# Mutations in a minibinder against a Bacillota heme-degrading domain

Target, a heme-degrading domain-containing protein from Bacillota: MENYYNYFVNKGNHPNKLDILKEEHKYIFEYFNLQTAALIMDKIIDEAKYYNRPFAARIVYNNKIIRQCFVNSYNEESIKWLGRKERVCLETKHSSYFIFLDNIDTHNYNQMIFDEEYGLCGGSFPIFIKGVPAGAITVTGLRPHEDHQVIVKALEKLF

Starting minibinder, 65 residues: MRITAEYERRDGRAILVVDIDGEEYVVDLATLEILARPESPDYSPADVLRAIRIAASGFEPEVLR

Predicted starting complex, target first:
């Protein structure tokens, strides 16, 4: 039986990881405050509602959760997956989708696949302020590439 | 049920503002005491408390600087 990572690797067509890296370089903040986090969360909710599925999201700034949202998903599984994806993002300073795609070729992150504290799949995106890492934006509950896409579309509306 | 939680600082206290389907609850983050609530809430007290406990998950009460 396949684990979650192999399941996602075998599911559908994956984008070029360099296109994901371009997104990370494009969405770097000059300013970030509680109002910024609120706007991002509102746009995530707007984008995610089109999937008509339960989802959760949270924003970490300076190692503290500052905003969290649950849509038909207030349960321990959602909290677990928010933390798992977020940890990949905070430790690597890349989106969890980039790290997922990079691992397909490089196998540099195989240790994360077998550690329950990590979720090596799309859905967490780094916050950089003036080029300095400051946090993460995480979504779970959709398919991993959709979780990632919701964040990127929310950022697109702000940049 | 849509639950949104936001950290705020009010008068030196760590506050969690929890919105449940448009109904706002003001919660002391350190104690989870409800400081303000809607007058005629749509959800039972038990459902509200469960939602608040989940929404507060991972927030640290010491975000007071």
């Amino acid at each position: 039986m396949e684990n979650y990572y192999n399941y996602f690797v075998n599911k559908g067509n994956h984008p070029n990881k360099l296109d994901i890296l371009k997104e990370e370089h494009k969405y770097i903040f000059e300013y970030f405050n509680l109002q910024t986090a609120a706007l991002i969360m509102d746009k995530i909710i707007d984008e995610a509602k089109y999937y008509n599925r339960p989802f959760a999201a949270r924003i970490v700034y300076n190692n503290k959760i500052i905003r969290q949202c649950f849509v038909n998903s207030y349960n321990e599984e959602s909290i677990k997956w928010l933390g798992r994806k977020e940890r990949v993002c905070l430790e690597t300073k890349h989106s969890s989708y980039f790290i997922f795609l990079d691992n397909i070729d490089t196998h540099n992150y195989n240790q994360m696949i077998f550690d329950e504290e990590y979720g090596l799949c799309g859905g967490s995106f780094p916050i950089f302020i003036k080029g300095v890492p400051a946090g993460a934006i995480t979504v779970t509950g959709l398919r991993p590439h959709e979780d990632h896409q919701v964040i990127v579309k929310a950022l697109e509306k702000l940049f | 049920m849509r639950i949104t939680a936001e950290y705020e600082r009010r008068d030196g206290r760590a506050i969690l503002v929890v919105d449940i389907d448009g109904e706002e609850y003001v919660v002391d983050l350190a104690t989870l005491e409800i400081l303000a609530r809607p007058e005629s809430p749509d959800y039972s007290p038990a459902d509200v408390l469960r939602a608040i406990r989940i929404a507060a998950s991972g927030f640290e009460p010491e975000v007071l600087r």

The site centered on a target strand running from Lys64 to Val71 and the following loop, Asn72 to Asn75, with helical residues such as Ile45 and Ile79 nearby. The binder's first strand paired with the target strand through backbone hydrogen bonds, while its helix and the subsequent loop supplied side-chain contacts. All structures and binding outcomes here were predicted from modeled interfaces, and none was measured.

Each step mutated the current lead, initially the starting design, and was compared with it.

## Step 1: Ala55Met

Ala55Met made predicted binding much weaker. The helical alanine had hydrogen-bonded through its backbone to target Gln68, and the variant could not be placed reliably. A long side chain may not fit where the backbone approaches the target so closely.

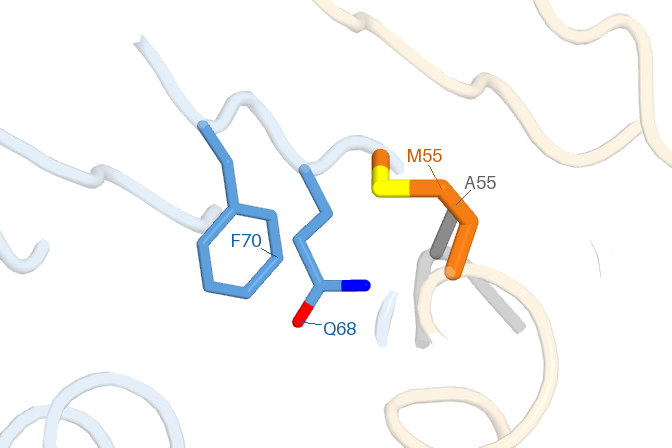
Ala55Met near target Gln68 and Phe70, with the old side chain gray, the new one orange and target residues blue. In every panel, a dashed line is a polar contact in that particular model; the discussion ignores those that don't recur across predictions.

## Step 2: Ala5Ser, Ala51Trp and Ser57Tyr

With Ala5Ser, Ala51Trp and Ser57Tyr, the design ranked far lower. Binder Ala5 and Ser57 had made backbone hydrogen bonds to target Gln68, and Ala51 had grazed target Tyr74. No dependable binding arrangement emerged. The new aromatic rings may have crowded the interface, but no mutation could be singled out.

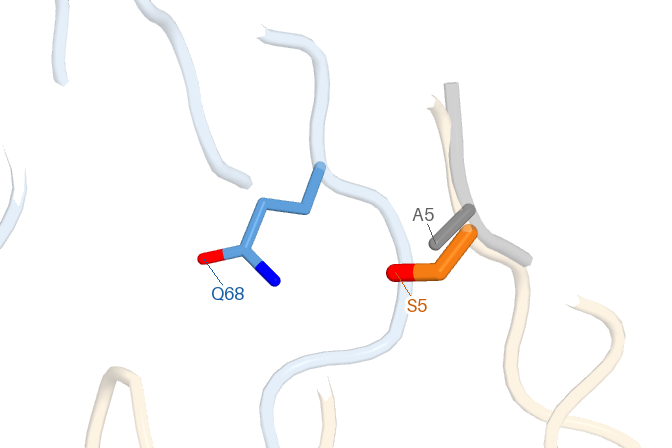
Ala5Ser beside target Gln68.

## Step 3: Thr4Val

Thr4Val came out far behind in the prediction. This strand threonine had only brushed target Ile45, Arg67, Gln68 and Cys69, and the variant's placement was uncertain. Valine merely exchanges a hydroxyl for a methyl group, and those faint contacts did not explain so large a loss.

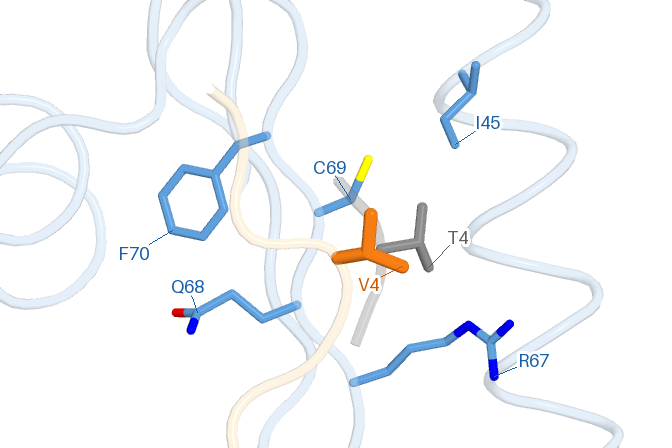
Thr4Val, overlaid on the earlier design's pose, with target Ile45 and Arg67 through Phe70.

## Step 4: Tyr7Arg, Ser57Ile and Phe59Trp

Computed binding fell sharply with Tyr7Arg, Ser57Ile and Phe59Trp. Binder Tyr7 had paired with target Ile66, Ser57 had touched Gln68 and Ile79, and Phe59 had lain along Ile65 through Gln68. The model found no convincing complex. Larger loop side chains might have disturbed the fit, although the effects were inseparable.

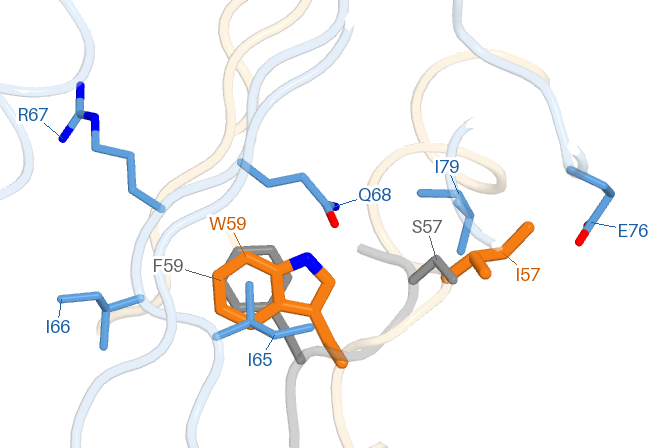
Phe59Trp and Ser57Ile with target Ile65 through Gln68, Glu76 and Ile79.

## Step 5: Met1Trp

Met1Trp left predicted binding essentially unchanged. Like methionine, tryptophan hydrogen-bonded through its backbone to target Asn72 and rested against Tyr74. The chain end apparently had room for a larger ring but gained nothing from it. The current lead kept Met1.

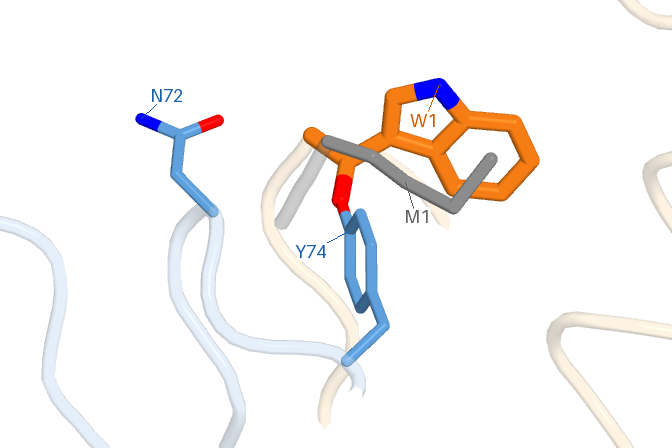
Met1Trp beside target Asn72 and Tyr74.

## Step 6: Ile3Tyr, Glu6Val and Val63Asp

The combination of Ile3Tyr, Glu6Val and Val63Asp ranked lower. Binder Tyr3 kept the backbone pairing with target Phe70 but traded contact with Tyr74 for contacts with Phe70 and Asn75, including a hydrogen bond to the latter. Val6 still touched target Arg67 without the former salt bridge, while Asp63 formed a new one with Lys64. Target Tyr74 also lost its contact with binder Met1 and its hydrogen bond with Arg50. Looser packing around that tyrosine may have outweighed the polar gains.

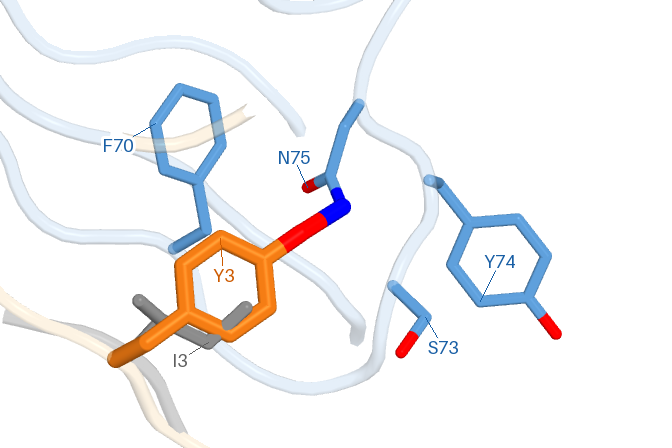
Ile3Tyr with target Phe70, Ser73, Tyr74 and Asn75.

## Step 7: Ala55Asn

Ala55Asn sent computed binding steeply down. Where alanine's backbone had bonded to target Gln68, the variant gave no trustworthy interface. Polar asparagine and nonpolar methionine had fared alike, suggesting that size was the limitation here.

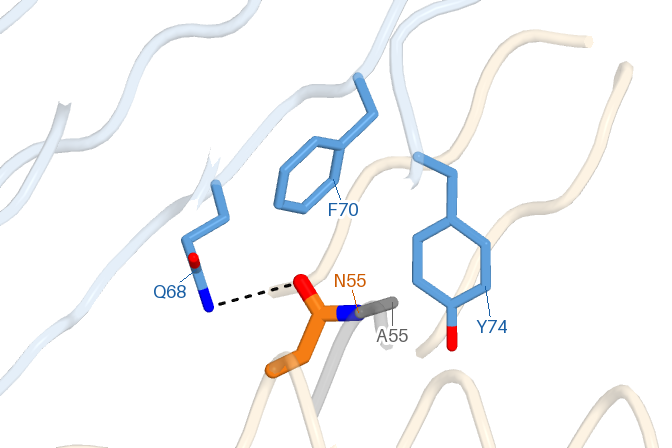
Ala55Asn near target Gln68, Phe70 and Tyr74.

## Step 8: Arg2Ile

Arg2Ile made predicted binding stronger and became the current lead. Both residues lay against target Val71, but isoleucine offers a compact nonpolar surface and favors strand conformations, either of which could have helped. The gain came despite loss of the hydrogen bond from binder Arg50 to target Tyr74.

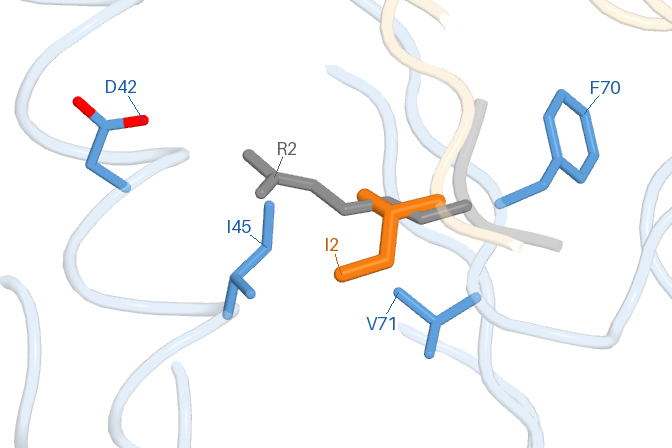
Arg2Ile with target Asp42, Ile45, Phe70 and Val71.

## Step 9: Tyr7Ile, Ala30Ser and Phe59Lys

Together, Tyr7Ile, Ala30Ser and Phe59Lys came out far behind in the prediction. Binder Ala30 had made no consistent target contact, whereas Tyr7 and Phe59 had both engaged the target strand. The variant's position could not be established. Replacing Phe59 with a positive charge near target Arg67 was a plausible cause, but was not tested alone.

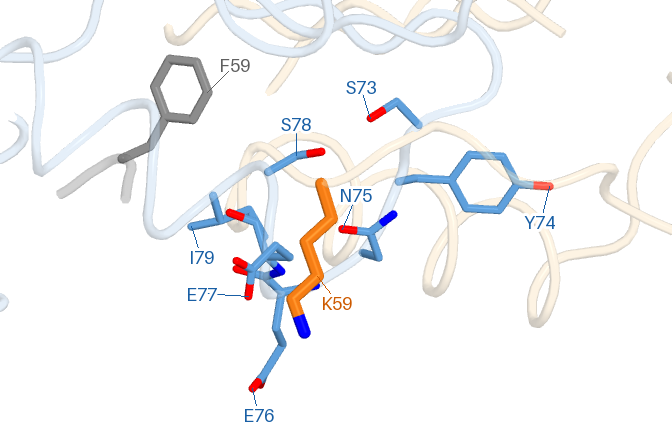
Phe59Lys, overlaid on the earlier design's pose, with target Ser73 through Ile79.

## Step 10: Phe59Asn

Predicted binding was much weaker with Phe59Asn. The phenyl ring in this binder loop had covered target Ile65, Ile66, Arg67 and Gln68; asparagine instead made a hydrogen bond to the Ile65 backbone. That bond seemed a poor substitute for broad nonpolar packing.

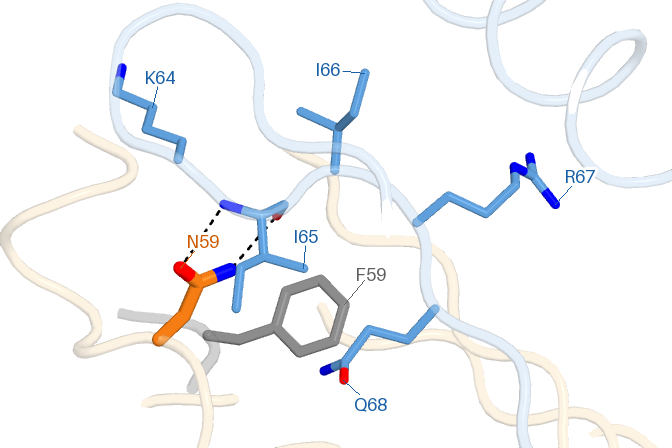
Phe59Asn beside target Lys64 through Gln68.

## Step 11: Arg50Leu

Arg50Leu ranked about level with the current lead, which was retained. The helical arginine had leaned on target Tyr74, whereas leucine made no persistent contact. This interaction therefore appeared to contribute little.

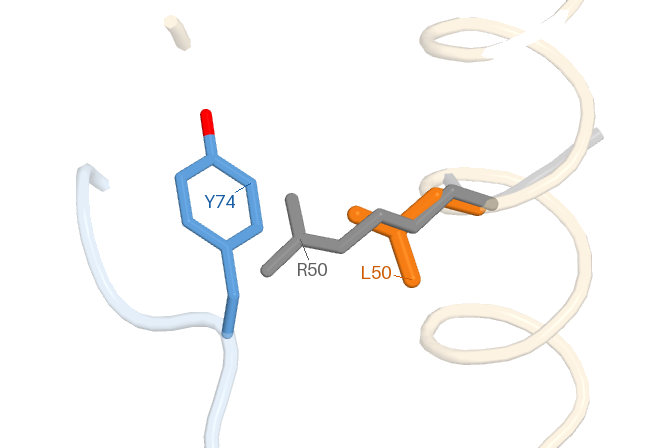
Arg50Leu near target Tyr74.

## Step 12: Thr4Val, Glu6Arg and Glu60Asp

Computed binding rose sharply with Thr4Val, Glu6Arg and Glu60Asp, and all were carried into the current lead. Val4 touched target Cys69, as threonine had in the preceding lead. Arg6 stayed against target Arg67, but replaced a salt bridge with a close pairing of like charges. Glu60 had by then lost steady contact with the target; the shorter Asp60 formed a salt bridge with target Lys64, which binder Leu64 now also touched.

The gains around Lys64 may have offset the repulsion, but no mutation could take sole credit. Thr4Val alone had ranked far lower in step 3, so its effect seemed to depend on the surrounding sequence.

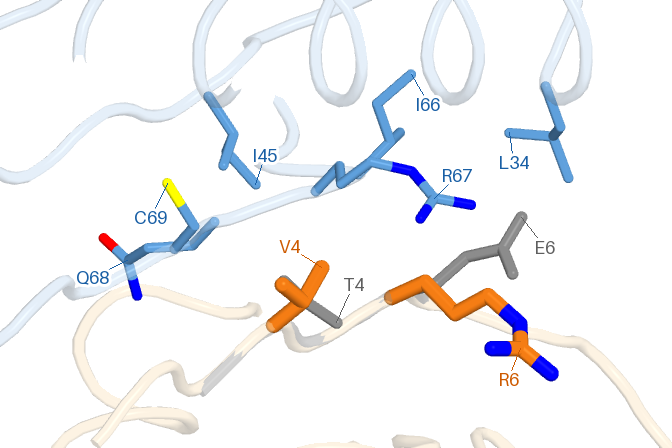
Glu6Arg and Thr4Val with target Leu34, Ile45 and Ile66 through Cys69.

## Step 13: Ile54Thr

Ile54Thr weakened predicted binding. The helical isoleucine had nestled among target Phe70, Tyr74 and Ile79, and threonine reached only the aromatic pair. A smaller, more polar residue probably filled this hydrophobic patch less well, and a new contact between binder Ile2 and target Ile45 did not compensate.

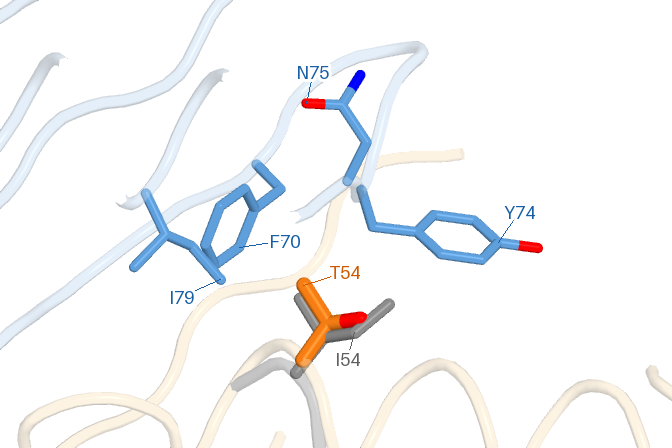
Ile54Thr with target Phe70, Tyr74, Asn75 and Ile79.

## Step 14: Val4Ser

The Val4Ser variant ranked far lower. Serine preserved the contact with target Cys69, so the contacts did not account for the drop. Valine's nonpolar bulk or greater strand preference may have mattered in this background, although it had not helped the starting design.

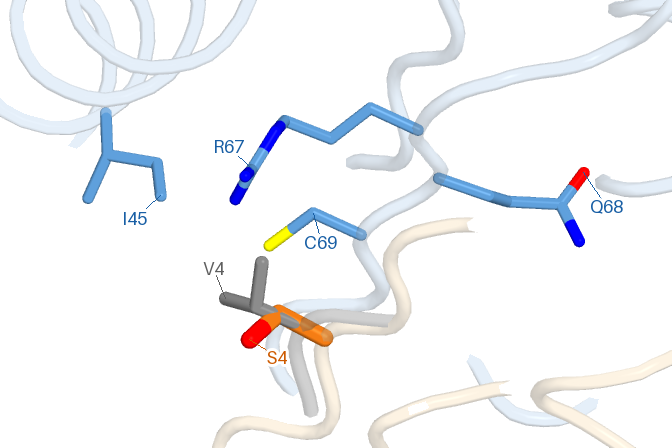
Val4Ser with target Ile45, Arg67, Gln68 and Cys69.

## Step 15: Leu64Met

Computed binding went down with Leu64Met in the binder's tail. Leucine had touched target Lys64, and methionine reached Ile65 as well. However, binder Tyr7 lost its packing against target Ile66, and Phe59 lost Ile66 and Arg67. The longer side chain may have displaced more useful contacts.

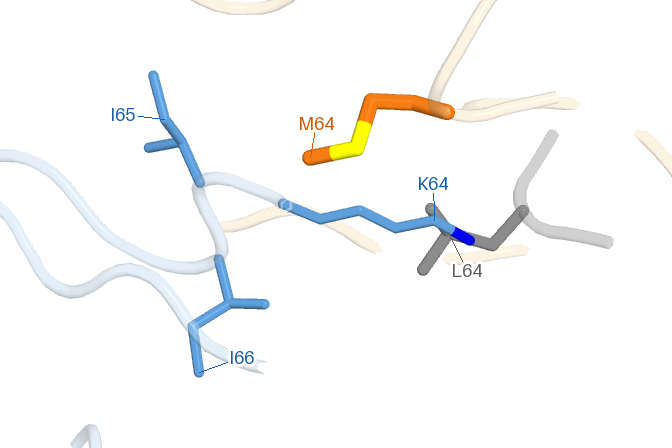
Leu64Met, with the old binder overlaid on the new pose, beside target Lys64, Ile65 and Ile66.

## Step 16: Asp60Lys

Asp60Lys came out behind in the prediction. The loop aspartate's salt bridge with target Lys64 disappeared, and the new lysine made no lasting contact, as expected for like charges. Binder Leu64 also left Lys64, while Glu62 came against it. The result supported a useful role for the charge pair.

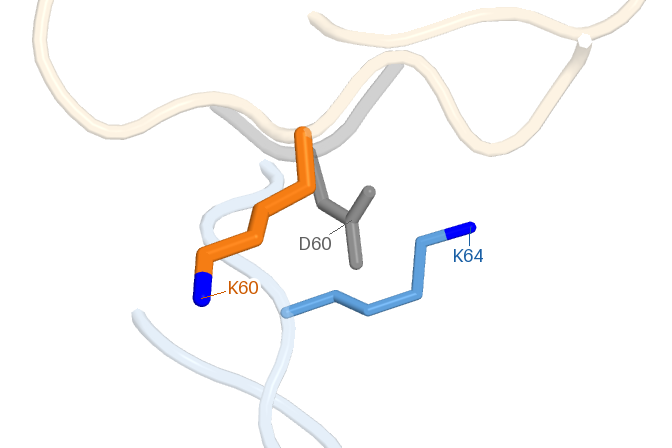
Asp60Lys near target Lys64.

## Step 17: Tyr7Pro

With Tyr7Pro, predicted binding was stronger, and the variant became the current lead. Proline, which lacks a backbone amide hydrogen, gave up the backbone pairing with target Ile66 but still rested against that residue. Binder Ile2, Ile3 and Val4 gained contacts with target Ile45, Phe70 and Arg67, respectively, while Leu64 lost target Lys64. The rigid ring may have seated the rest of the strand more favorably.

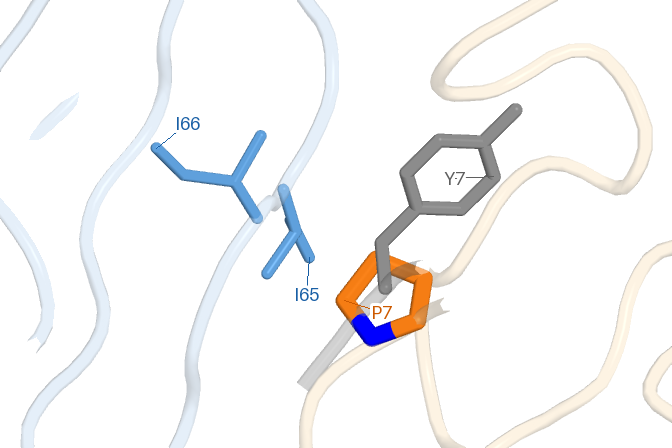
Tyr7Pro beside target Ile65 and Ile66.

## The resulting design

The best design overall: MIIVARPERRDGRAILVVDIDGEEYVVDLATLEILARPESPDYSPADVLRAIRIAASGFDPEVLR

It carried Arg2Ile, Thr4Val, Glu6Arg, Tyr7Pro and Glu60Asp, ranked far higher than the starting design, and had a confidently predicted interface.

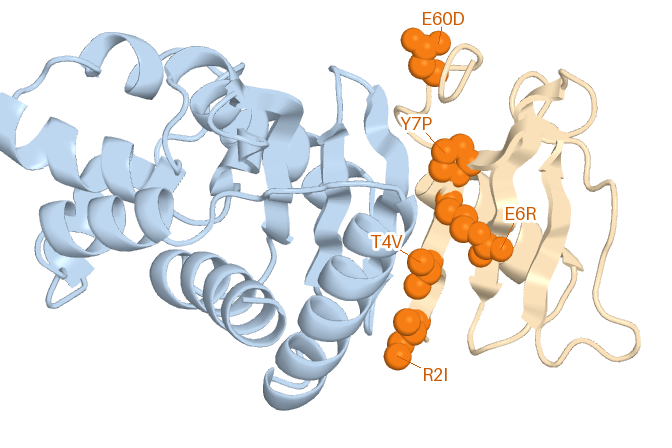
The final complex, with the target pale blue, the binder pale orange and side chains differing from the start as orange spheres.

## What the predictions favored

The predictions favored a binder strand paired with the target's, with backbone hydrogen bonds from binder positions 1, 3 and 5 to target Asn72, Phe70 and Gln68. Branched nonpolar side chains suited this strand: Ile2 against target Val71 and Ile45, Ile3 against Phe70 and Tyr74, and Val4, which was favored only in the later background. Proline suited position 7 beside target Ile66, even at the cost of backbone pairing.

Beyond the strand, the models favored hydrophobic Ile54 by target Phe70 and Tyr74, small Ala55 near Gln68, and aromatic Phe59 across Ile65 through Gln68. Ser57 was changed only in combinations, so its requirements remained unresolved. Aspartate was preferred to lysine at position 60, near target Lys64, although the final model showed contact there without the salt bridge. Binder positions 1 and 50 tolerated the substitutions tried, and Arg6 was accommodated beside target Arg67 without being shown to help.

The predictions argued against enlarging Ala55, placing small polar residues at binder positions 4, 54 or 59, putting a positive charge at 60, or exchanging Leu64 for methionine. New contacts did not improve the ranking when they came at the expense of packing along the target strand and around Tyr74.